# Sequence changes in a minibinder against a GFA family protein

## The covered surface and the starting design

The binder covers a mixed surface on a bacterial GFA family protein. Serines and threonines on the strands offer polar groups, tryptophan and phenylalanine side chains offer flat nonpolar faces, and scattered lysine, arginine and glutamate residues add charge. The binder is a minibinder of 63 residues, with a short N-terminal loop leading into three helices.

Target sequence: MLKGSCQCGIVRFDVTDVPTAPTACHCVQCRKQSGHYFASANVPKASVSITGVEHLTWYQSSEKVKRGFCSKCGSWLFWEPVFHDWTSIALGSIEGETGLKLERHIFVAEKGDYYELSDGLPQNEH

Starting binder sequence: GFGFMNDRVFDEMFDDEEEYQAAFDAFVAANGLDPDDPDTFYAFEEAMYEEYERRRRARERRQ

Here is the predicted structure of the unmutated complex.
């Protein structure tokens, strides 16, 4: 079971399932929201228990996707399709050792110019 | 982390859960896969991303 939180700790979550598909997205939306790339992994919504939900705000970032963040400190925690039974959790919000390694980079064509990727992982341009 | 998808891919490929499930079921049947195997889900997402890419490239050629 994994535990995580926003930076200030008022939004917290527990996850009972092992997250899958740990991925870094370098698209401009993810850059603007995170300040870098967004590294996250997928879990069933049913496996996630959240406390402090009154401080969890959802931004609908596109027609079919919303992004969950702490209204107090701004930490981006979740990427979530509005109709799907899965959500993605921010790897950086997981407390302690995650047991995960990134498997892929996506939207690398939109990557910021201020860093290089040298980890040898597969890269999708878009 | 979206596996193969971000907002743009997801918006383009699926209107609702019914369409998502129909695409997944068709993919599983076409490829003879086990729908309960996590690798099947990952392969499906890769296939949907590849279709998104085909559509994006086609739009660019028309401009």
């Amino acid at each position: 079971m994994l535990k995580g939180s926003c930076q200030c700790g008022i939004v917290r979550f527990d996850v009972t399932d092992v997250p899958t598909a740990p991925t870094a997205c370098h698209c401009v939306q993810c850059r603007k929201q995170s300040g870098h790339y967004f590294a996250s992994a997928n879990v069933p919504k049913a496996s996630v228990s959240i406390t402090g939900v009154e401080h969890l705000t959802w931004y609908q970032s596109s027609e079919k996707v919303k992004r969950g963040f702490c209204s107090k400190c701004g930490s981006w925690l979740f990427w979530e399709p509005v109709f799907h039974d899965w959500t993605s959790i921010a790897l950086g919000s997981i407390e302690g050792e995650t047991g995960l390694k990134l498997e892929r980079h996506i939207f690398v064509a939109e990557k910021g110019d201020y860093y290089e990727l040298s980890d040898g992982l597969p890269q999708n341009e878009h | 982390g979206f596996g193969f998808m971000n907002d743009r891919v997801f918006d383009e490929m699926f209107d609702d859960e019914e369409e998502y499930q129909a695409a997944f079921d068709a993919f599983v049947a076409a490829n003879g896969l086990d729908p309960d195997d996590p690798d099947t889900f990952y392969a499906f997402e890769e296939a949907m991303y590849e279709e998104y890419e085909r559509r994006r490239r086609a739009r660019e050629r028309r401009q």

In the starting model, the binder's N-terminal loop and helix 1 make most of the contacts. Binder Asp7 reaches target Ser61, Ser62, Trp79 and Arg67, while binder Phe10 lies among target Val65, Trp79, Pro81 and Phe83. Helix 2 faces target Phe83 and His84, and helix 3 reaches the target's C-terminal end near His126.

All structures and outcomes here are computed from interface predictions; none is measured. Each candidate is compared with the parent sequence, the best design so far, and replaces it only if it ranks better.

## Asn6→Asp + Asp7→Leu + Asp15→Gln

Three binder residues change together. Asn6, in the loop, rests against target Phe107. Asp7, at the start of helix 1, hydrogen-bonds to target Ser61, Ser62 and Trp79 and forms a salt bridge with Arg67. Asp15, in the next loop, pairs with target Lys64.

The candidate ranks far worse, and the parent sequence stays. No reliable placement emerges for the new side chains. Leucine can neither hydrogen-bond nor pair with Arg67, a likely part of the loss, but the three effects cannot be separated.

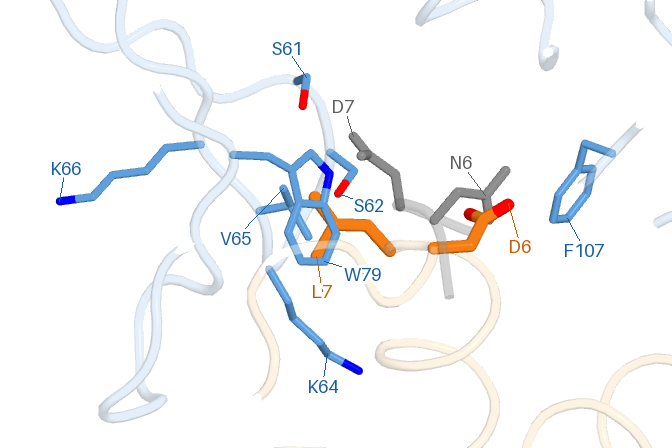
Asn6→Asp and Asp7→Leu laid onto the earlier design's pose, with the old side chains gray, the new ones orange and target residues including Ser61, Ser62, Trp79 and Phe107 blue. In every panel, a dashed line is a polar contact in that particular model; the text follows the consensus of the predictions, so the two can differ.

## Asp7→Gln

Here Asp7 changes alone. Besides its polar contacts with target Ser61, Ser62, Trp79 and Arg67, it lies against Gln29 and Val65.

This mutation is predicted to be damaging: the candidate ranks worse and is not carried forward. The position of Gln7 is uncertain in the model. Glutamine keeps polarity but not the negative charge that faces Arg67, which probably contributes.

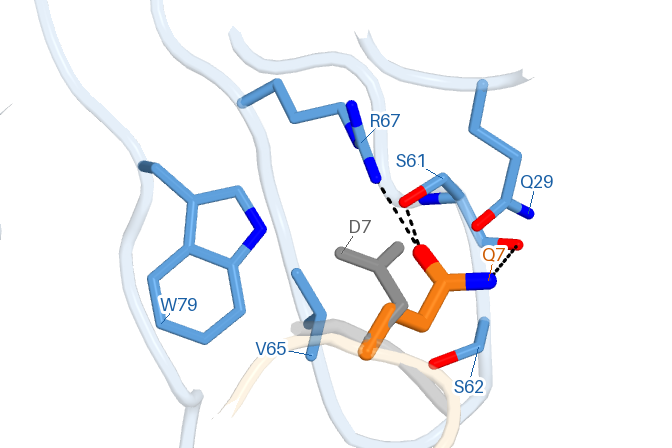
Asp7→Gln beside target Gln29, Ser61, Ser62, Val65, Arg67 and Trp79.

## Glu53→Tyr

Glu53 sits on binder helix 3, at the edge of the interface, where it only brushes target His126. Tyrosine replaces its charge with a larger aromatic ring.

The candidate ranks worse, so Glu53 remains. The model gives no dependable position for the tyrosine, and the contacts do not explain the result.

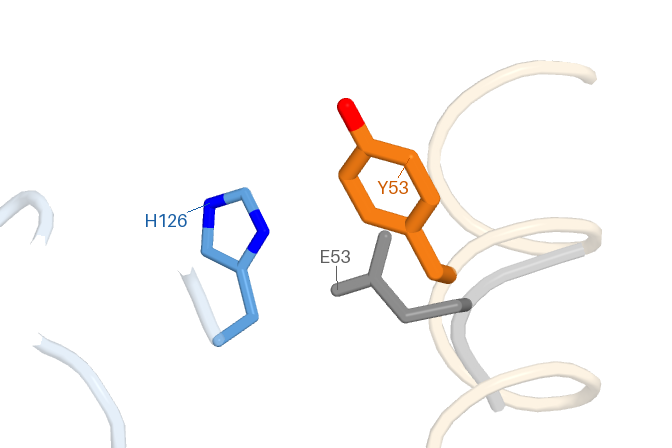
Glu53→Tyr near target His126.

## Asn6→Ser + Glu53→Trp

This pair joins the loop to helix 3. Asn6 lies against target Phe107, and Glu53 has its slight contact with His126. Serine is smaller than asparagine; tryptophan is much bulkier than glutamate and uncharged.

Together the mutations rank worse, and the parent sequence is kept. Neither new side chain is placed with confidence. Serine may be too small to cover Phe107 as asparagine does, but the fault could equally lie with Trp53.

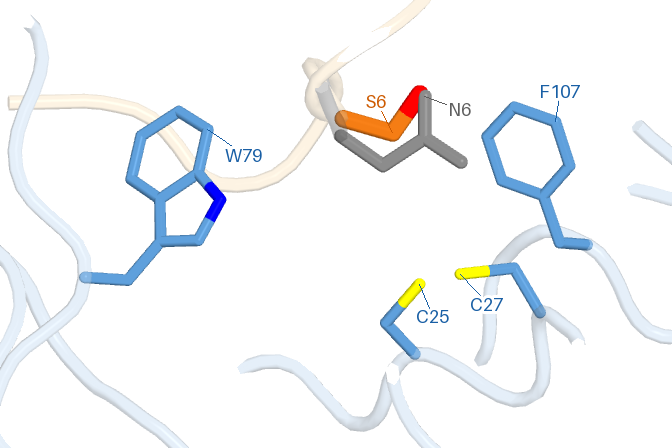
Asn6→Ser near target Cys25, Cys27, Trp79 and Phe107.

## Glu17→Leu

Glu17, on binder helix 2, lies against target Phe83, with the like-charged target Asp85 close by. Leucine removes that repulsion and offers a nonpolar side chain.

Even so, the candidate ranks worse, and Glu17 stays. Leu17 has no well-defined position in the model. The listed contacts do not show why a change that looks favorable on paper fails.

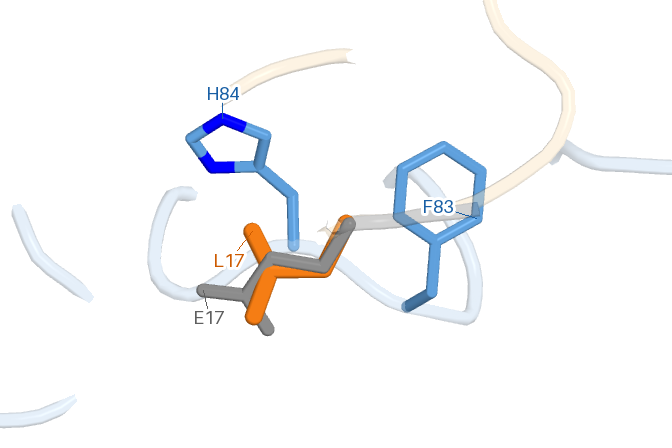
Glu17→Leu near target Phe83 and His84.

## Asp7→Asn

Asparagine is nearly the same size as Asp7 but carries no charge. The aspartate it replaces contacts target Ser61, Ser62 and Trp79 and pairs with Arg67.

The change is predicted to be strongly damaging; the candidate ranks far worse and is set aside. The new residue's placement is unclear. With size almost constant, the missing charge opposite Arg67 is the likeliest reason.

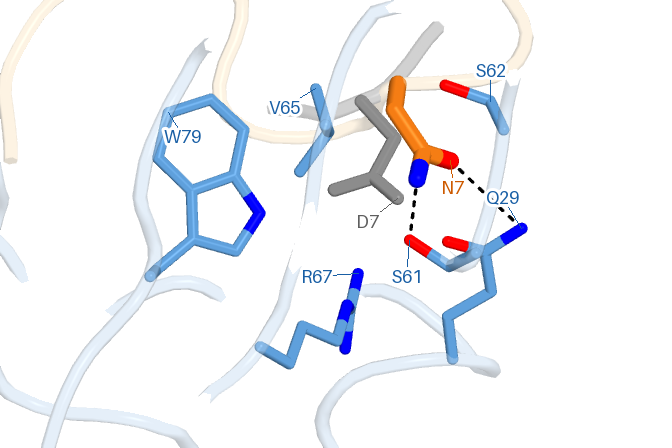
Asp7→Asn beside target Gln29, Ser61, Ser62, Val65, Arg67 and Trp79.

## Gly1→Ser + Phe10→Met

Gly1 begins the binder's loop, and its backbone hydrogen-bonds to target Ser40 and Ser88. Phe10, on helix 1, fills the nonpolar area formed by target Val65, Trp79, Pro81 and Phe83.

The pair is predicted to be advantageous: the candidate ranks better and becomes the parent sequence. Met10 touches the same four target residues, while Ser1 has no lasting contact. The pose also shifts. Phe2 gains a backbone hydrogen bond to target Asn42 but leaves Trp79, and Phe4 moves from Arg104 to Cys25 and Cys30. Methionine, also nonpolar, plausibly suits the patch, though the two mutations are not tested apart.

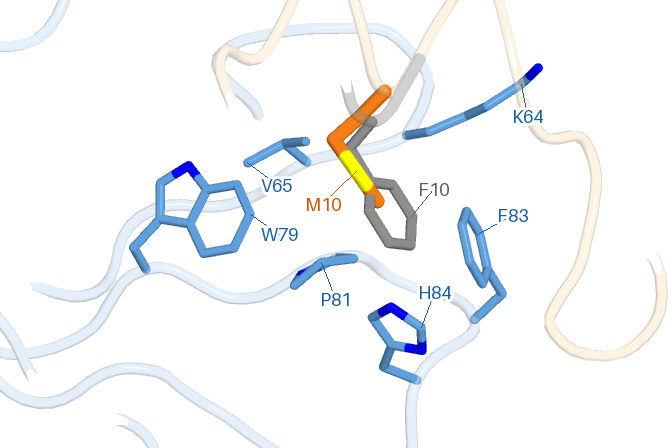
Phe10→Met beside target residues including Val65, Trp79, Pro81 and Phe83.

## Met5→His + Asp7→Gln + Glu17→Tyr

In the new parent, Met5 in the loop makes only slight contact with target Trp79. Asp7 hydrogen-bonds to Ser61 and Trp79 and pairs with Arg67. Glu17 hydrogen-bonds to His84, still close to Asp85.

This combination ranks far worse, and the parent sequence is unchanged. None of the three new side chains settles into a reliable position. Losing the charge at position 7 may again matter, but no single mutation can be blamed.

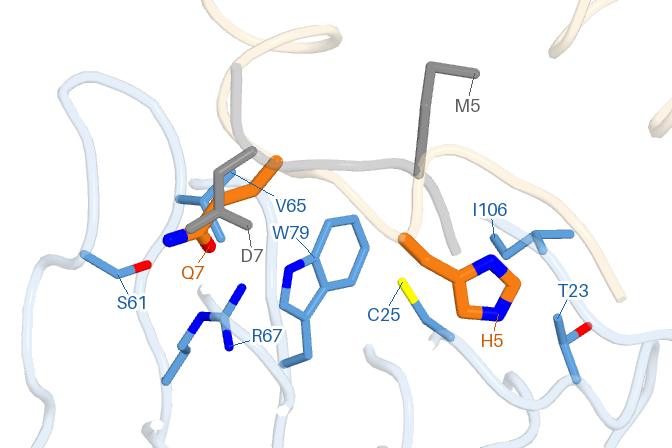
Met5→His and Asp7→Gln laid onto the earlier design's pose, near target residues including Ser61, Arg67, Trp79 and Ile106.

## Asp7→Gln, with Ser1 and Met10 in place

The single change at position 7 returns in the newer parent, where Asp7 contacts target Ser61, Trp79 and Val65 and keeps its salt bridge with Arg67.

The candidate ranks far worse, so Asp7 remains. Gln7 is not confidently placed. As before, a lost charge pair with Arg67 is a reasonable suspect.

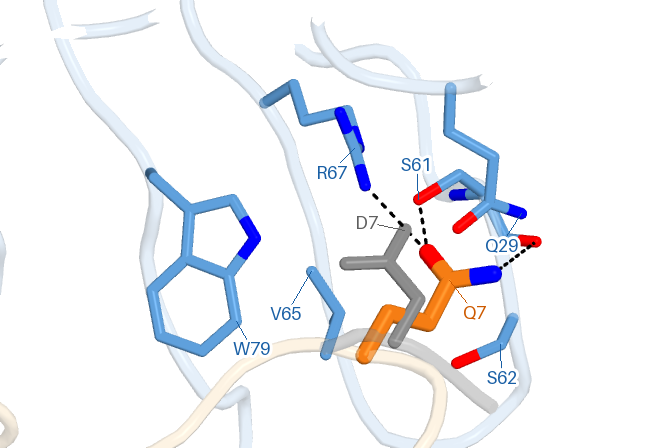
Asp7→Gln in the newer parent, beside target Gln29, Ser61, Ser62, Val65, Arg67 and Trp79.

## Met5→His + Asp7→Gln + Glu45→Gln

Met5 and Asp7 have the contacts just described. Glu45, on binder helix 3, lies loosely near target Ile106, Phe107, Asn124 and His126.

This time the candidate ranks better, and all three mutations enter the parent sequence. His5 now rests against target Cys25, Phe38 and Trp79 and hydrogen-bonds to Ser40 and Ser88. Gln7 hydrogen-bonds to Ser61 and Arg67, and the side chain of Gln45 hydrogen-bonds to the backbone of His126. Since Asp7→Gln alone ranks lower, the polar contacts of His5, Gln45 or both probably compensate; their shares are unknown.

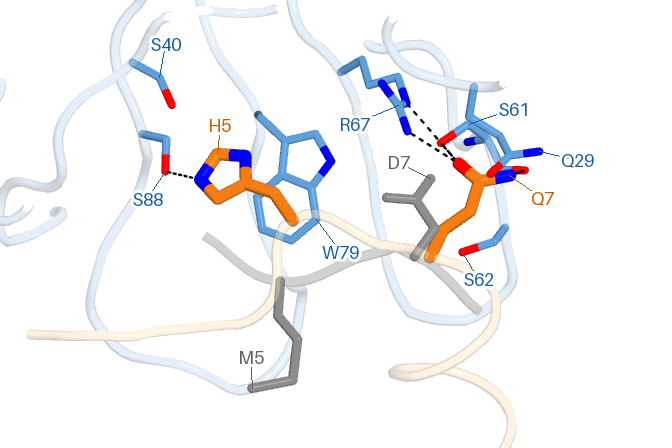
Met5→His and Asp7→Gln near target residues including Ser40, Ser61, Arg67, Trp79 and Ser88.

## Met10→Leu

Met10, on helix 1, lies against target Val65 and Phe83 in the current model. Leucine is also nonpolar, but branched.

The mutation is predicted to be advantageous, and Leu10 is carried forward. It rests against target Trp79, while His5 gains contact with Ile106. The nonpolar character of the site is preserved, which is probably why the swap is accepted; the contacts alone do not show why leucine is preferred.

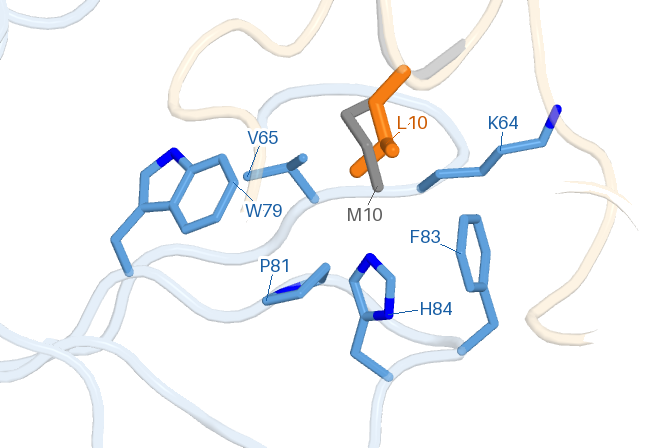
Met10→Leu near target residues including Val65, Trp79, Pro81 and Phe83.

## His5→Tyr + Leu10→Ala

His5 touches target Cys25 and Ile106 from the loop, and Leu10 covers Trp79 from helix 1. Tyrosine enlarges the first side chain, and alanine cuts the second short.

The candidate ranks far worse; His5 and Leu10 stay. Neither replacement has a trustworthy position. Alanine offers little nonpolar surface to Trp79, a probable cost, but the contribution of Tyr5 is not isolated.

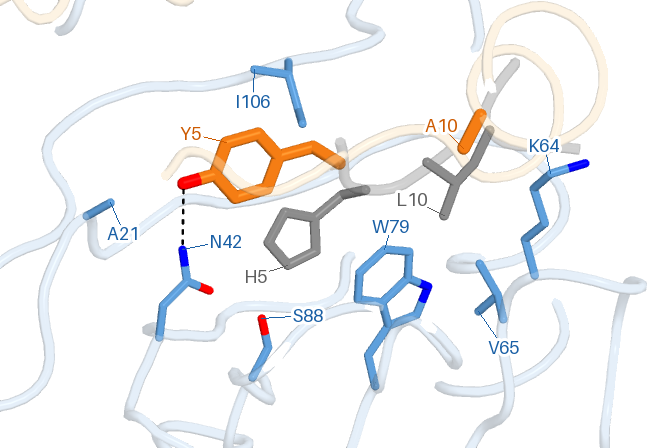
His5→Tyr and Leu10→Ala near target residues including Asn42, Trp79, Ser88 and Ile106.

## Gln7→Met

Gln7 lies against target Gln29, Ser61, Ser62 and Val65, with hydrogen bonds to Ser61 and Arg67. Methionine has similar length but a nonpolar side chain.

It is predicted to be strongly damaging, and Gln7 is retained. Met7 touches the same four target residues but makes none of the hydrogen bonds, the likeliest reason for the drop. His5 also loses its contacts with Cys25 and Ile106.

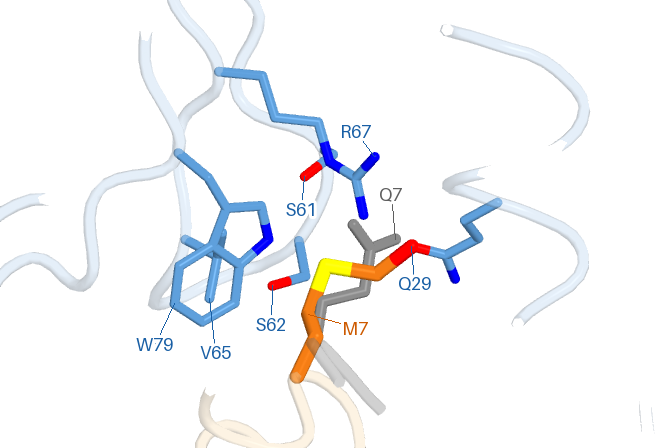
Gln7→Met beside target Gln29, Ser61, Ser62, Val65, Arg67 and Trp79.

## Asn6→Gln

Asn6 still lies against target Phe107. Glutamine carries the same amide group on a longer side chain.

The candidate ranks far worse, leaving Asn6 in the parent sequence. The model does not fix the position of Gln6. Because the chemistry is otherwise so similar, the extra length is the likely problem.

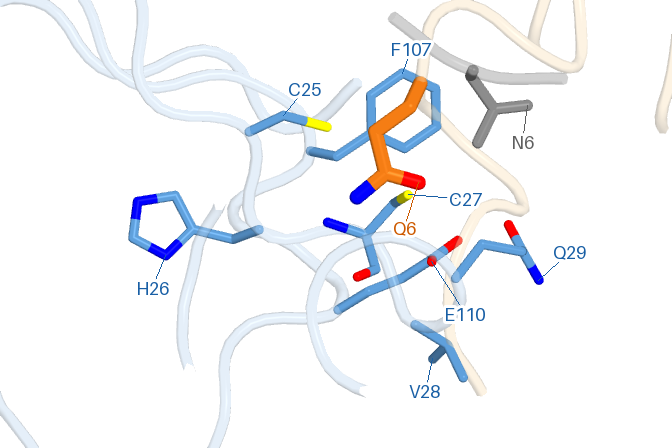
Asn6→Gln laid onto the earlier design's pose, near target residues including Cys27, Gln29, Phe107 and Glu110.

## Phe4→Ile

Phe4, in the N-terminal loop, has only slight contact with target Trp79 and Trp86. Isoleucine is smaller and nonpolar, without an aromatic ring.

The candidate ranks better, and Ile4 joins the parent sequence. Its own contact with Trp79 remains slight. Elsewhere, Asp11 comes to rest against target Lys64, while His5 leaves Cys25 and Ile106. These contacts do not clearly explain the gain.

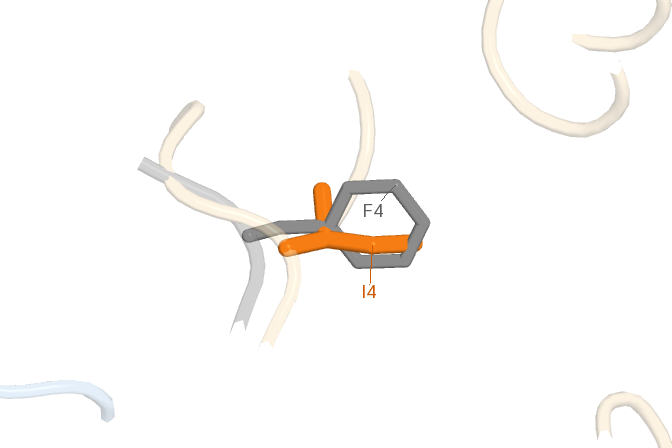
Phe4→Ile, with no target residue close enough to be drawn.

## Glu17→Val

Glu17 lies against target Phe83 and hydrogen-bonds to His84. Valine is shorter, nonpolar and uncharged.

The mutation is predicted to be strongly damaging, and Glu17 remains. Val17 still touches Phe83 but cannot hydrogen-bond to His84, a plausible cause. The pose shifts as well: Tyr20 now hydrogen-bonds to His84, but Ser1 loses its backbone hydrogen bonds to target Thr20 and Asn42, and Arg8 loses its hydrogen bond to Gln29.

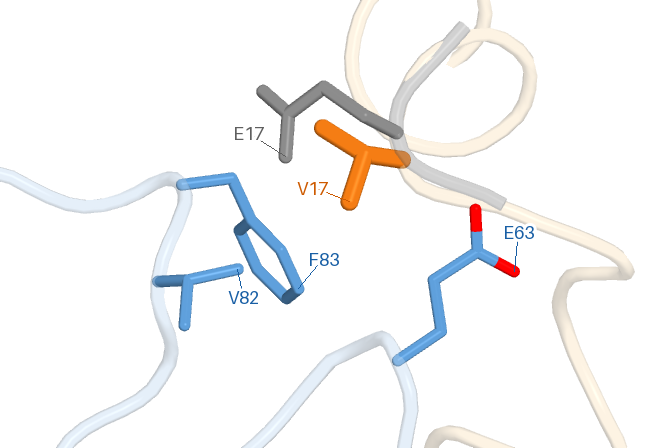
Glu17→Val with the old binder laid onto the new pose, near target Glu63, Val82 and Phe83.

## Phe2→Glu

Phe2, in the loop, covers target Ala21. Glutamate puts a negative charge where an aromatic ring was.

The candidate ranks worse and is not adopted. Glu2 makes only passing contact with Ala21 and Asn42, and His5 loses its hydrogen bond to target Ser88. A charged group is probably a poor match for the nonpolar alanine.

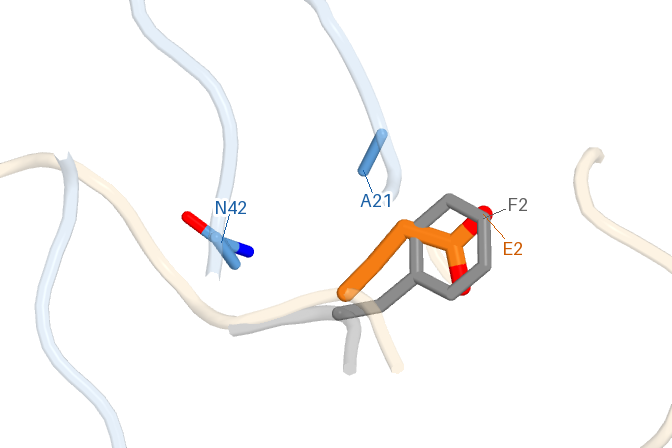
Phe2→Glu near target Ala21 and Asn42.

## Ser1→Asn + Asp16→Val + Asp39→Gln

Ser1 hydrogen-bonds through its backbone to target Thr20 and Asn42 and lies against Trp86. Asp16, in the loop before helix 2, makes slight contact with Phe83. Asp39, on helix 3, forms a salt bridge with target Arg104.

Together these mutations rank worse, and the parent sequence holds. Asn1 keeps both backbone hydrogen bonds but not the contact with Trp86, Val16 still only grazes Phe83, and Gln39 has little contact with Arg104. The lost charge pair may be the main cost, though the three changes are not separated.

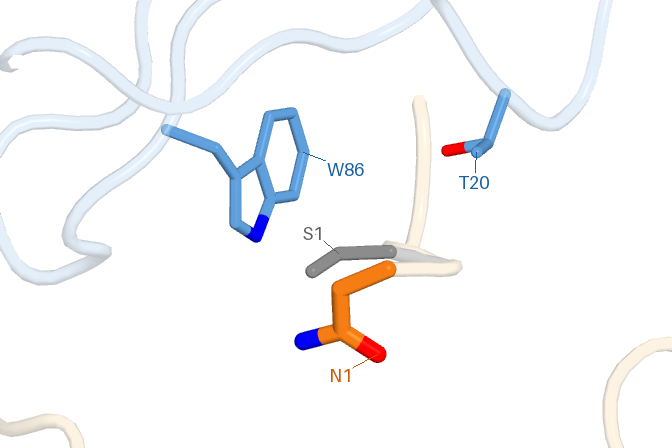
Ser1→Asn near target Thr20 and Trp86.

## Tyr49→Arg

Tyr49, on helix 3, lies against target Phe107 and His126. Arginine replaces its aromatic ring with a long, positively charged side chain.

The candidate ranks far worse, so Tyr49 is kept. Arg49 has only weak contact with Asn124 and His126. The pose moves, and Ser1 loses its backbone hydrogen bonds to Thr20 and Asn42, although Arg8 and Val9 gain contact with Phe107. Losing the aromatic ring beside Phe107 and His126 is a likely reason.

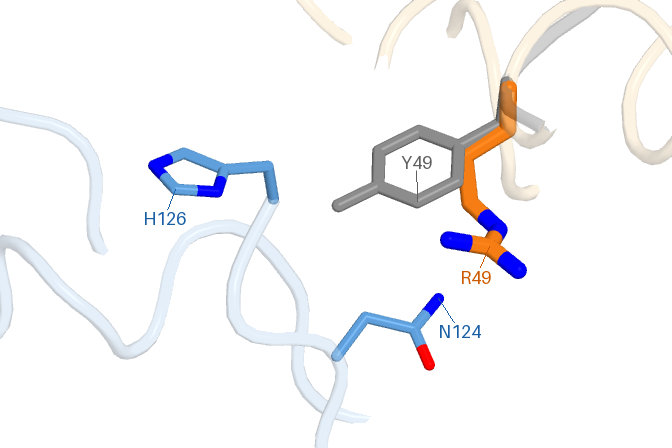
Tyr49→Arg with the old binder laid onto the new pose, near target Asn124 and His126.

## The overall best design

The parent sequence after Phe4→Ile is the overall best and ranks far better than the starting design. It carries Ser1, Ile4, His5, Gln7, Leu10 and Gln45, and its modelled interface is confident.

Final binder sequence: SFGIHNQRVLDEMFDDEEEYQAAFDAFVAANGLDPDDPDTFYAFQEAMYEEYERRRRARERRQ

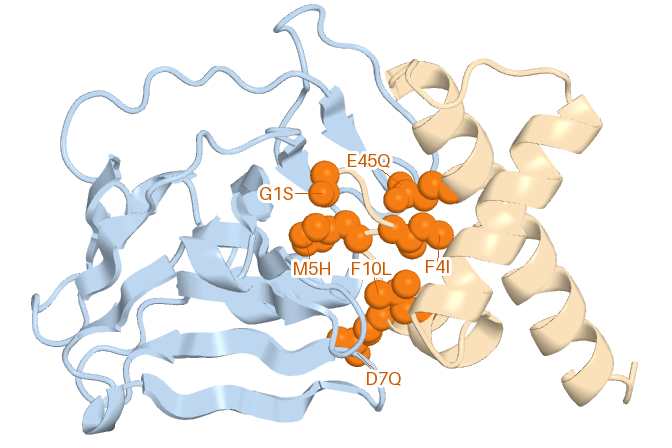
The whole final complex, with the target pale blue, the binder pale orange and the side chains that differ from the start shown as orange spheres.

## What this target wants from a binder

The predictions favor a polar residue at binder position 7, facing target Ser61 and Arg67. Aspartate serves in the early parents; glutamine serves only once His5 and Gln45 accompany it. Asparagine ranks far worse in the starting design, as does methionine in the later one, so neither polarity nor size is enough by itself.

Position 10 favors a sizable nonpolar side chain against target Trp79 and its neighbors. Leucine ranks above methionine; alanine looks risky, though it is tested only alongside Tyr5. In the loop, Phe2 suits Ala21 better than glutamate does, and isoleucine ranks above phenylalanine at position 4 for reasons that remain unclear. His5 contacts Phe38, Trp79 and Ser88 in the final model, but its separate value is unproven.

Asn6 appears closely matched to target Phe107: a longer glutamine is unfavorable, while the shorter serine is tested only in combination. Glu17 is best left in place near Phe83 and His84, since leucine and valine both rank lower.

On helix 3, the predictions favor aromatic Tyr49 against Phe107 and His126, and an acidic Asp39 opposite Arg104, the latter with less certainty. Gln45 adds a hydrogen bond to the backbone of His126, although its effect is not isolated. Asp11, which contacts Ser62 and Lys64, and Arg8, which pairs with Glu110, also support the final interface but are never varied.

The main things to avoid are giving up polar contacts with Ser61 and Arg67, placing charge where Phe2 or Tyr49 sits, and assuming that a mutation will behave the same way in every parent sequence.